# Reading the interface between a minibinder and an SRPBCC family protein

The target is an SRPBCC family protein from an Actinomycetes bacterium, possibly one domain of it: MPPRPSYRTFVVERHIGAPRVVVWETLLDFLFEVAHGYTVPGDPPPHGPGAEIHFRLGQWDLVERTLTLEPPWRRVYEIVAGAPVKLYQATTALRDDGDECLFVWSYLADIHNDGSSDDFLERARAAITAAADMVVARVQ

The starting design is a minibinder of 74 residues: KKKKKKISAEVLDDALAFLEFFFSGVEKAIEKIKKESKGDPEELLEKIEKFLKKSEKSAKKFLEDLQKILEKSQ

Modelled complex:
Amino acid sequence: MPPRPSYRTFVVERHIGAPRVVVWETLLDFLFEVAHGYTVPGDPPPHGPGAEIHFRLGQWDLVERTLTLEPPWRRVYEIVAGAPVKLYQATTALRDDGDECLFVWSYLADIHNDGSSDDFLERARAAITAAADMVVARVQ
Amino acid sequence: KKKKKKISAEVLDDALAFLEFFFSGVEKAIEKIKKESKGDPEELLEKIEKFLKKSEKSAKKFLEDLQKILEKSQ
Repeated sequence: MPPRPSYRTFVVERHIGAPRVVVWETLLDFLFEVAHGYTVPGDPPPHGPGAEIHFRLGQWDLVERTLTLEPPWRRVYEIVAGAPVKLYQATTALRDDGDECLFVWSYLADIHNDGSSDDFLERARAAITAAADMVVARVQ
Repeated sequence: KKKKKKISAEVLDDALAFLEFFFSGVEKAIEKIKKESKGDPEELLEKIEKFLKKSEKSAKKFLEDLQKILEKSQ
């Protein structure tokens, strides 16, 4: 039988006591600051589609690229190089909850079936969870 | 306060994984400064000074974020 894709997902959710437009601007400022600016600015600059961050996580030299930016609620990006996966696409999203919001950060990965993706995805989970908590902390 | 130790340890482990990302950005910036200075010592010093001032502000904000996270993990 032909091999099937082996997908892995992760989702972190946080309720934030602030309107989503405030959280959105905080998120974008946070990402730009901690990346020390974009390696390649997006269009429209700096955050728009095409923005790239080049960075190292563990043993992997990675390139992230923003695919979609829909202010004030949705940012989709993928890792286009360096990760030990066939696909890694991630989303940061915000949904109104009255005067407050729900903040969601997630990824979908298509992994190698030999276990070589496992350490990378655990590091990605940890990094995203910490980043989400830092955005929450920064808003408050 | 008893739960704080377990929650804080897990939160700290996750934050340390993210700290690697932060310092990767520092390394990248240093490489860029070296390239852009093209061996000119005066330009190198100017770029390093600007970078160090930015990096200090970013590191301070990062520490403040961590402190808030640890306080809330109780």

The site combines the target helix running through R123 to R138, a helical stretch carrying F30, E33 and V34, the loop at H36, and a strand around F55. Its nonpolar middle, including A130, A131 and M134, is bordered by arginines. The binder lays two helices across it: helix 1 supplies D14, F18, E20 and F21, and helix 2 supplies F62, D65 and I69, among others.

All structures and effects described here are model predictions, unverified by experiment. Each trial is compared with the working design, the best one so far.

## I69->V

Relative to the starting design, I69->V probably binds better. On helix 2, both side chains rest against target D133 and M134. Valine is one carbon shorter and may fit more comfortably, though the unchanged contacts do not establish why. V69 enters the working design.

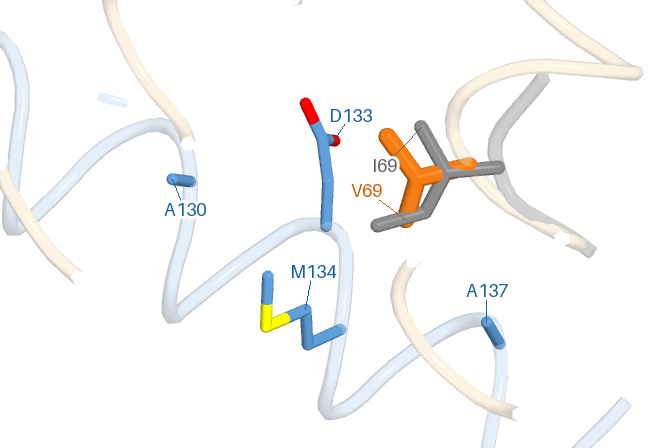
I69->V is shown with the old side chain in gray, the new one in orange, and target A130, D133, M134 and A137 in blue. Here and below, any dashes link polar atoms that lie close in one sampled model; the description keeps to bonds found in a majority of the models.

## D14->N

After D14->N, the binder is expected to show about the same affinity as the working design. On helix 1, D14 forms a salt bridge with target R125 and touches A126. Asparagine substitutes a hydrogen bond, keeps A126 and adds T129, so a neutral polar partner seems sufficient for R125. D14 stays.

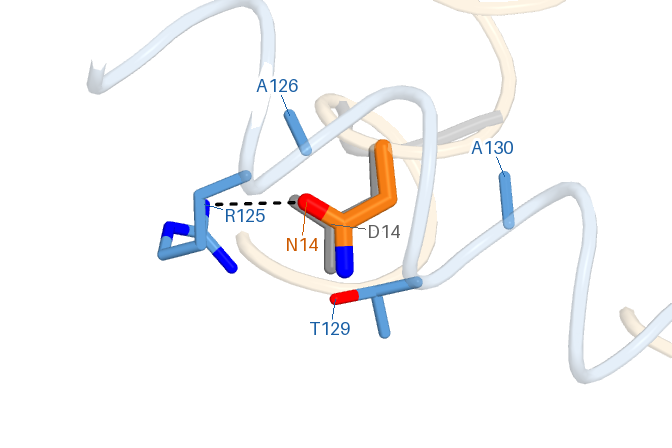
D14->N is shown near target R125, A126, T129 and A130.

## D14->R

I'd call D14->R a heavy loser for predicted binding. Arginine lies against target A126, T129 and A130 but gives up the bridge to R125, and binder F18 loses touch with A127. Since asparagine is tolerated, the likely trouble is a long, positive side chain beside a target arginine. The replacement is dropped.

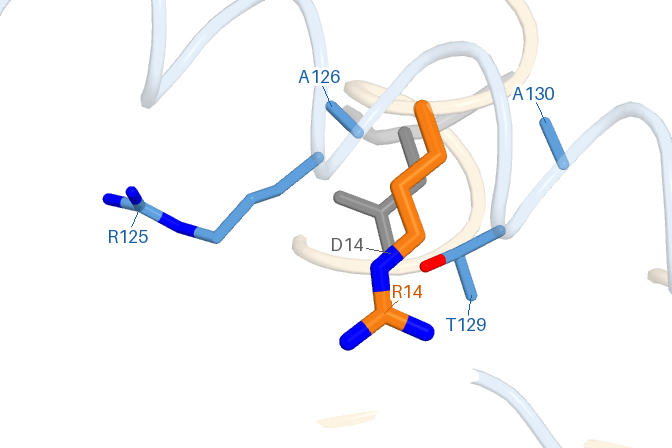
D14->R is shown with target R125, A126, T129 and A130.

## F18->L

F18->L, when placed in the working design, shifts predicted binding favorably. This helix 1 position faces the nonpolar middle of the site. Leucine retains target F30, A127, A131 and M134, and trades V34 for A130. Elsewhere, binder A17 reaches A127, K61 packs against E33, and the F22 backbone hydrogen-bonds to H36. A smaller side chain may let the helices settle better, and L18 is carried forward.

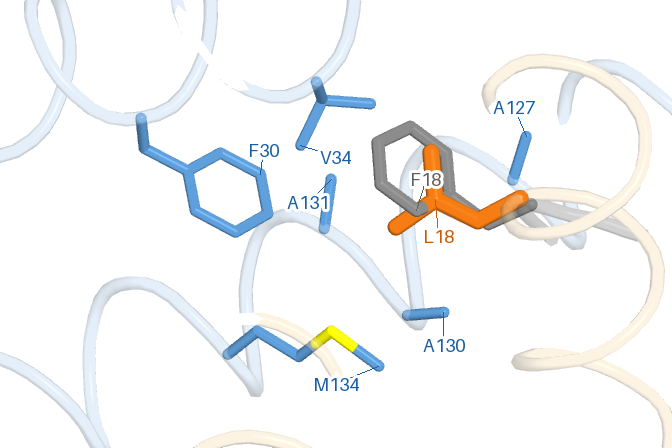
F18->L is shown among target F30, V34, A127, A130, A131 and M134.

## D14->F + F51->R

The predicted consequence of D14->F + F51->R is greatly weakened binding. The model finds no reliable placement for the binder. Phenylalanine cannot reproduce the bridge from D14 to target R125, while arginine replaces the helix 2 ring that lies against H36. Either could be responsible, and neither is kept.

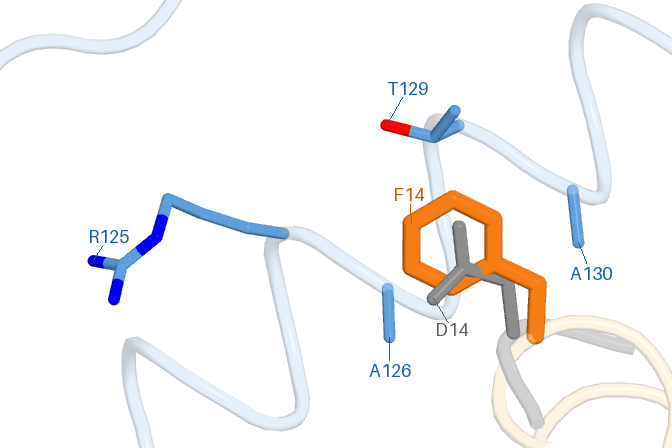
D14->F is shown near target R125, A126, T129 and A130.

## D65->L

Adding D65->L to the binder should make binding much weaker. On helix 2, D65 packs against target M134 and R138 and forms a salt bridge with the latter. With leucine, the bound arrangement becomes uncertain. A plausible cause is that R138 loses its charged partner, so D65 remains.

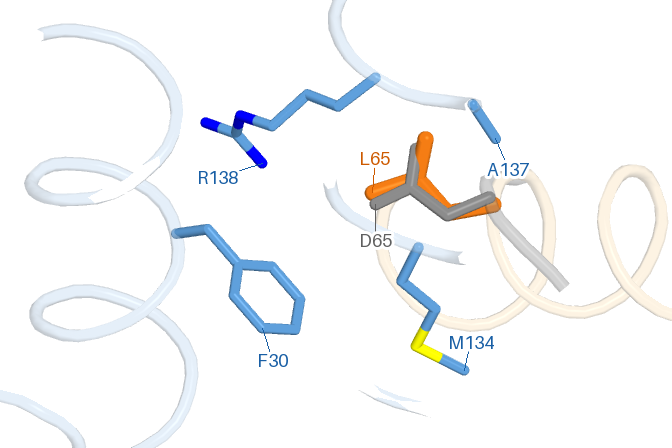
D65->L is shown with target F30, M134, A137 and R138.

## S55->N

Relative to the working design, S55->N probably binds far worse. The helix 2 serine only grazes target H36, whereas asparagine hydrogen-bonds to it. However, the bond from the binder's F22 backbone to H36 disappears, as does L18's contact with A127. The larger side chain may disturb the seating of helix 1: a new hydrogen bond can cost an existing one. S55 stays.

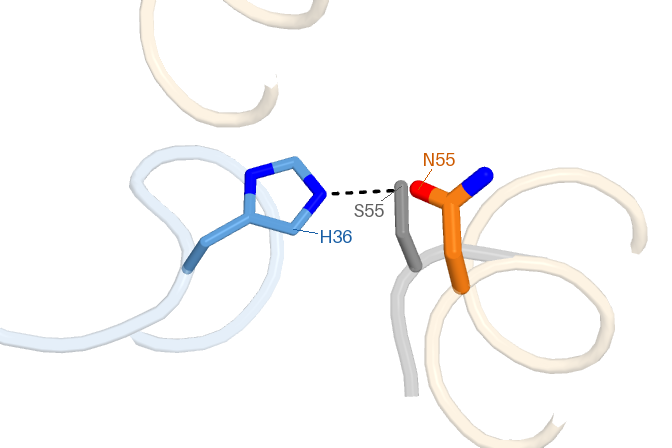
S55->N is shown beside target H36.

## G25->Q + V69->E

After G25->Q + V69->E, the binder is predicted to show a large loss in affinity. No trustworthy complex emerges. G25 on helix 1 just brushes target A35 and H36, where glutamine may lack room. Glutamate at 69 would put a negative charge by target D133 and M134. The two effects cannot be separated, and both replacements are dropped.

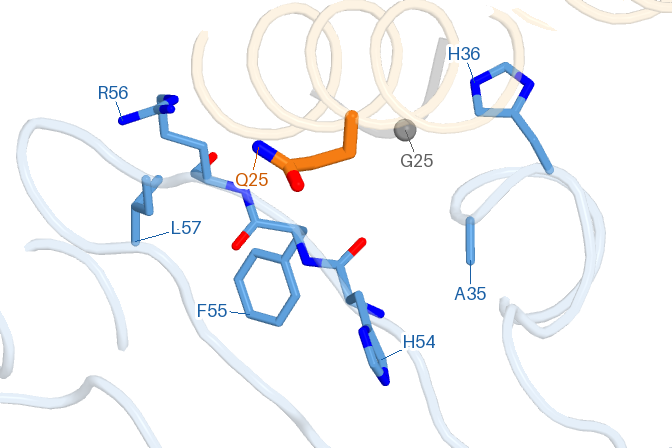
G25->Q is shown with the variant overlaid on the earlier design's pose, near target A35, H36, H54, F55, R56 and L57.

## K68->W

I'd call K68->W a loser for predicted binding, by a wide margin. On helix 2, lysine touches target A137, and tryptophan extends this to V136 and Q140. Binder K61 meanwhile shifts its packing from E33 to R138, another positive residue. That might contribute, but the contacts do not clearly explain so large a loss. K68 is retained.

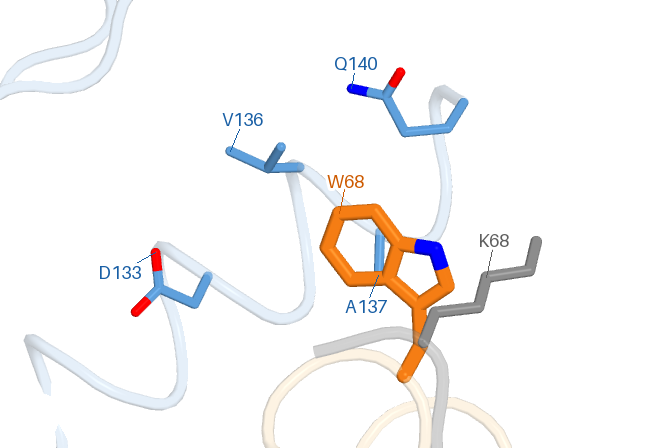
K68->W is shown with target D133, V136, A137 and Q140.

## L18->I

L18->I, when placed in the working design, shifts computed binding unfavorably. Isoleucine keeps target A130, A131 and M134 but misses F30 and A127, and the binder's F22 backbone loses its bond to H36. These side chains are isomers, so shape is the likely issue: branching next to the backbone seems to suit this patch less well. L18 stays.

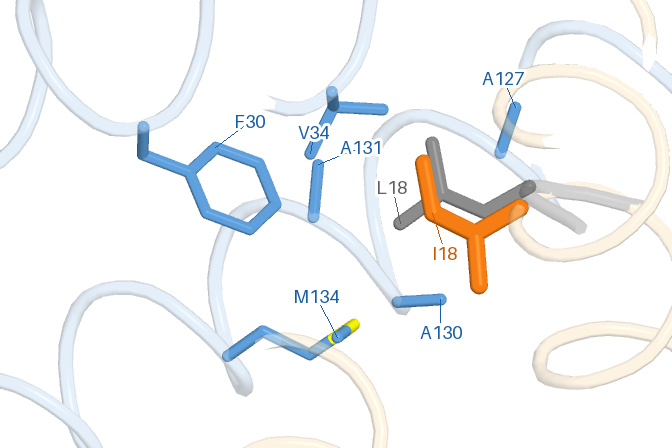
L18->I is shown among target F30, V34, A127, A130, A131 and M134.

## E20->Y

The expected consequence of E20->Y is sharply weakened binding. From helix 1, E20 packs against target L57, hydrogen-bonds to the G58 backbone and forms a salt bridge with R123. The tyrosine variant cannot be placed with confidence. A bulky, neutral ring is probably a poor substitute for a carboxylate linking the target's loop and helix, and E20 is kept.

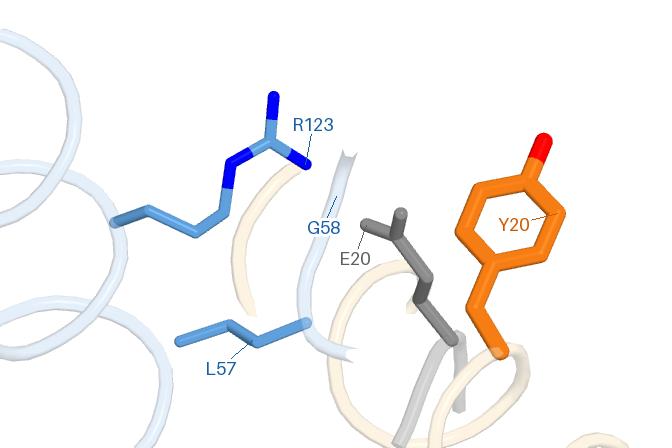
E20->Y is shown near target L57, G58 and R123.

## D65->S

Adding D65->S to the binder should make binding far weaker. Serine still touches target M134 but loses R138 entirely. A new bridge from binder E10 to R125 does not compensate, and the L18 contact with A127 and F22 bond to H36 also go. With leucine and serine both faring badly, the carboxylate appears to be what matters. D65 stays.

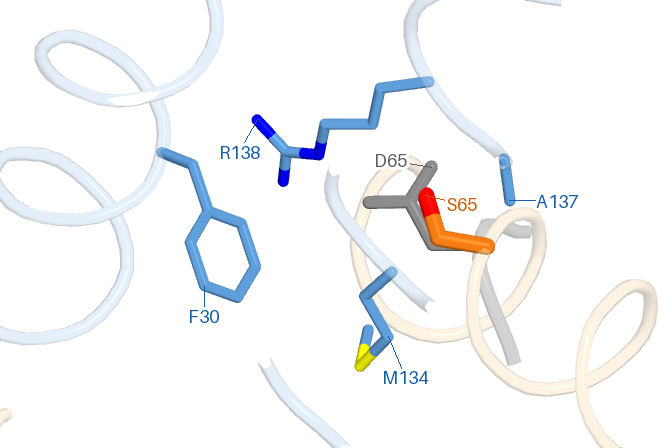
D65->S is shown with target F30, M134, A137 and R138.

## F62->N

Relative to the working design, F62->N probably binds much worse. F62 on helix 2 rests against target M134, and with asparagine the model cannot settle on a bound position. A small polar amide is likely ill suited to these nonpolar surroundings. The replacement is dropped.

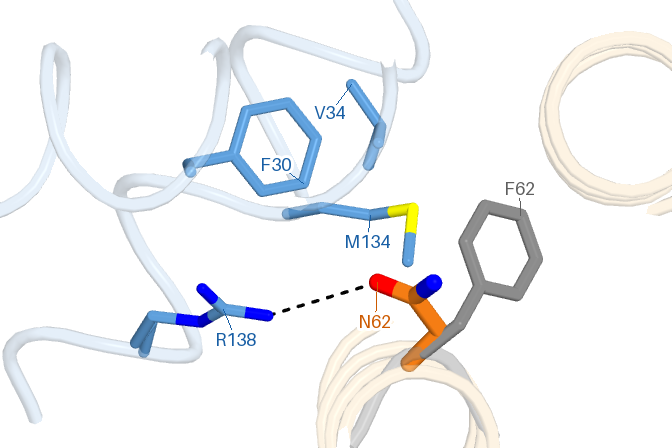
F62->N is shown near target F30, V34, M134 and R138.

## L18->V + V69->E

After L18->V + V69->E, a steep loss in affinity is predicted. There is no dependable structure to inspect. Valine is shorter than leucine and branches like isoleucine, so it may cover the patch around target A131 poorly. Glutamate again brings negative charge toward D133. V69->E is never tried alone, so its share is unknown, and neither replacement is adopted.

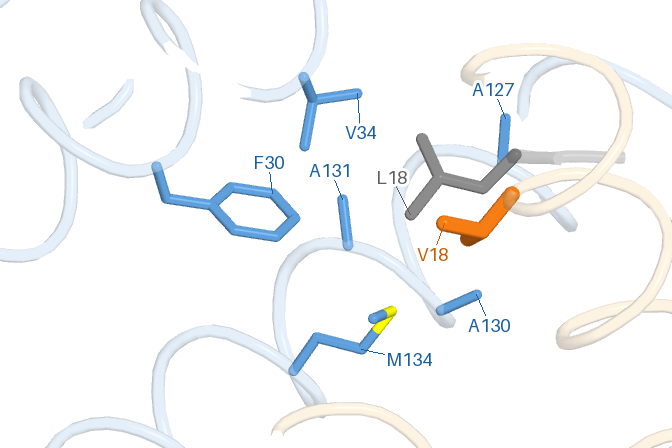
L18->V is shown among target F30, V34, A127, A130, A131 and M134.

## A17->M

I'd call A17->M a major loser for modelled binding. On helix 1, alanine sits against target A126 and A127. Methionine also reaches L57, R123 and A130, but binder E20 loses L57, F21 loses A35, and L66 loses M134. The longer side chain seems to wedge into a close fit at its neighbors' expense. A17 remains.

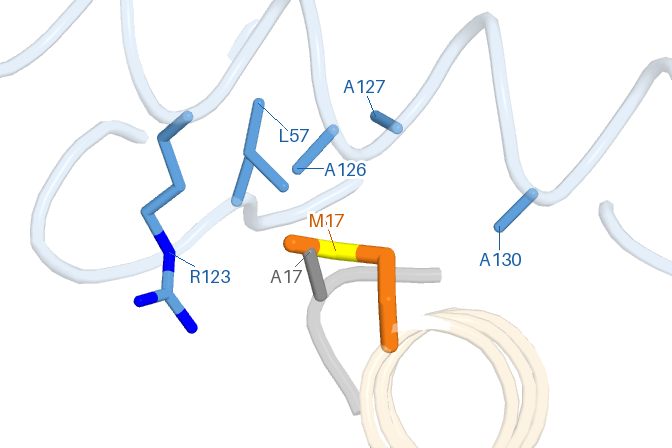
A17->M is shown with target L57, R123, A126, A127 and A130.

## L66->N

L66->N, when placed in the working design, shifts predicted binding very unfavorably. L66 on helix 2 packs against target M134, and the asparagine variant yields no credible complex. Asparagine offers methionine little nonpolar surface and tends to destabilize helices, either of which could matter. L66 is retained.

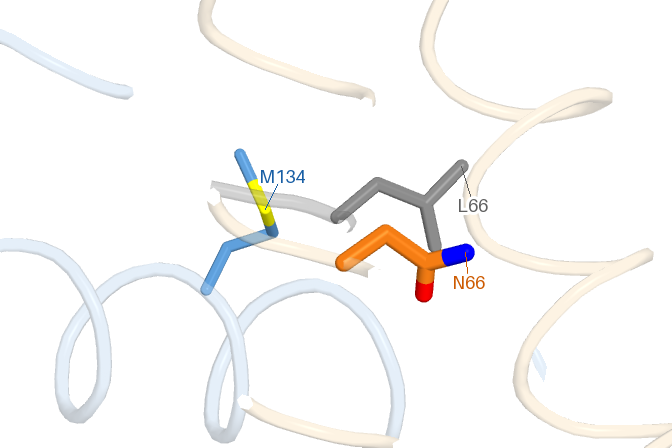
L66->N is shown beside target M134.

## F21->M + F62->L

The predicted consequence of F21->M + F62->L is strengthened binding. F21 on helix 1 touches target V34, A35, I53 and F55, whereas methionine keeps only F55. At 62, leucine contacts F30 instead of M134. Binder L18 also loses A127, and K61 no longer packs against E33. These contacts do not explain the gain, although smaller nonpolar side chains may relieve crowding. Neither replacement can be credited alone, and both are carried forward.

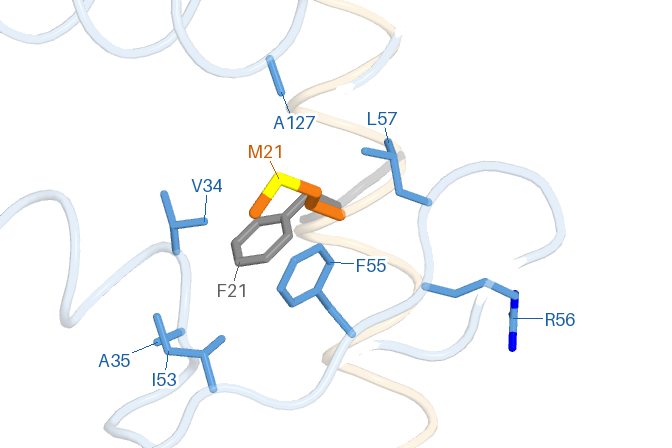
F21->M is shown with target V34, A35, I53, F55, R56, L57 and A127.

## The resulting design

The best design overall carries F18->L + F21->M + F62->L + I69->V. It is predicted to bind far better than the start, with a confidently modelled interface.

Its sequence is: KKKKKKISAEVLDDALALLEMFFSGVEKAIEKIKKESKGDPEELLEKIEKFLKKSEKSAKKLLEDLQKVLEKSQ

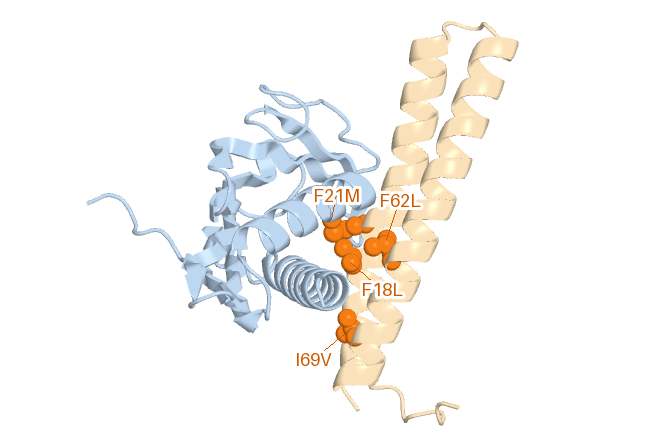
The whole final complex is shown with the target in pale blue, the binder in pale orange, and side chains that differ from the start as orange spheres.

## What this target wants from a binder

The predictions favor moderately sized nonpolar side chains in the middle of the site. At binder position 18, leucine against target A130, A131 and M134 is preferred to phenylalanine or isoleucine. L66 and V69 also cover M134, while M21 and L62, favored as a pair, meet F55 and F30. Binder F22 and F51 lie against H36, and the F22 backbone hydrogen-bonds to it.

Around this center, the predictions favor acidic partners for the target's arginines, notably binder D65 for R138 and E20 for R123. Position 14, facing R125, accepts aspartate or asparagine. Binder E27 with target R56 and K61 with E33 add salt bridges that the trials leave untested.

The predictions argue against arginine at 14, asparagine at 62 or 66, and loss of the acid at 20 or 65. They also favor keeping A17 and S55 small and avoiding tryptophan at 68. On this surface, a side chain that reaches more of the target often makes for worse predicted binding.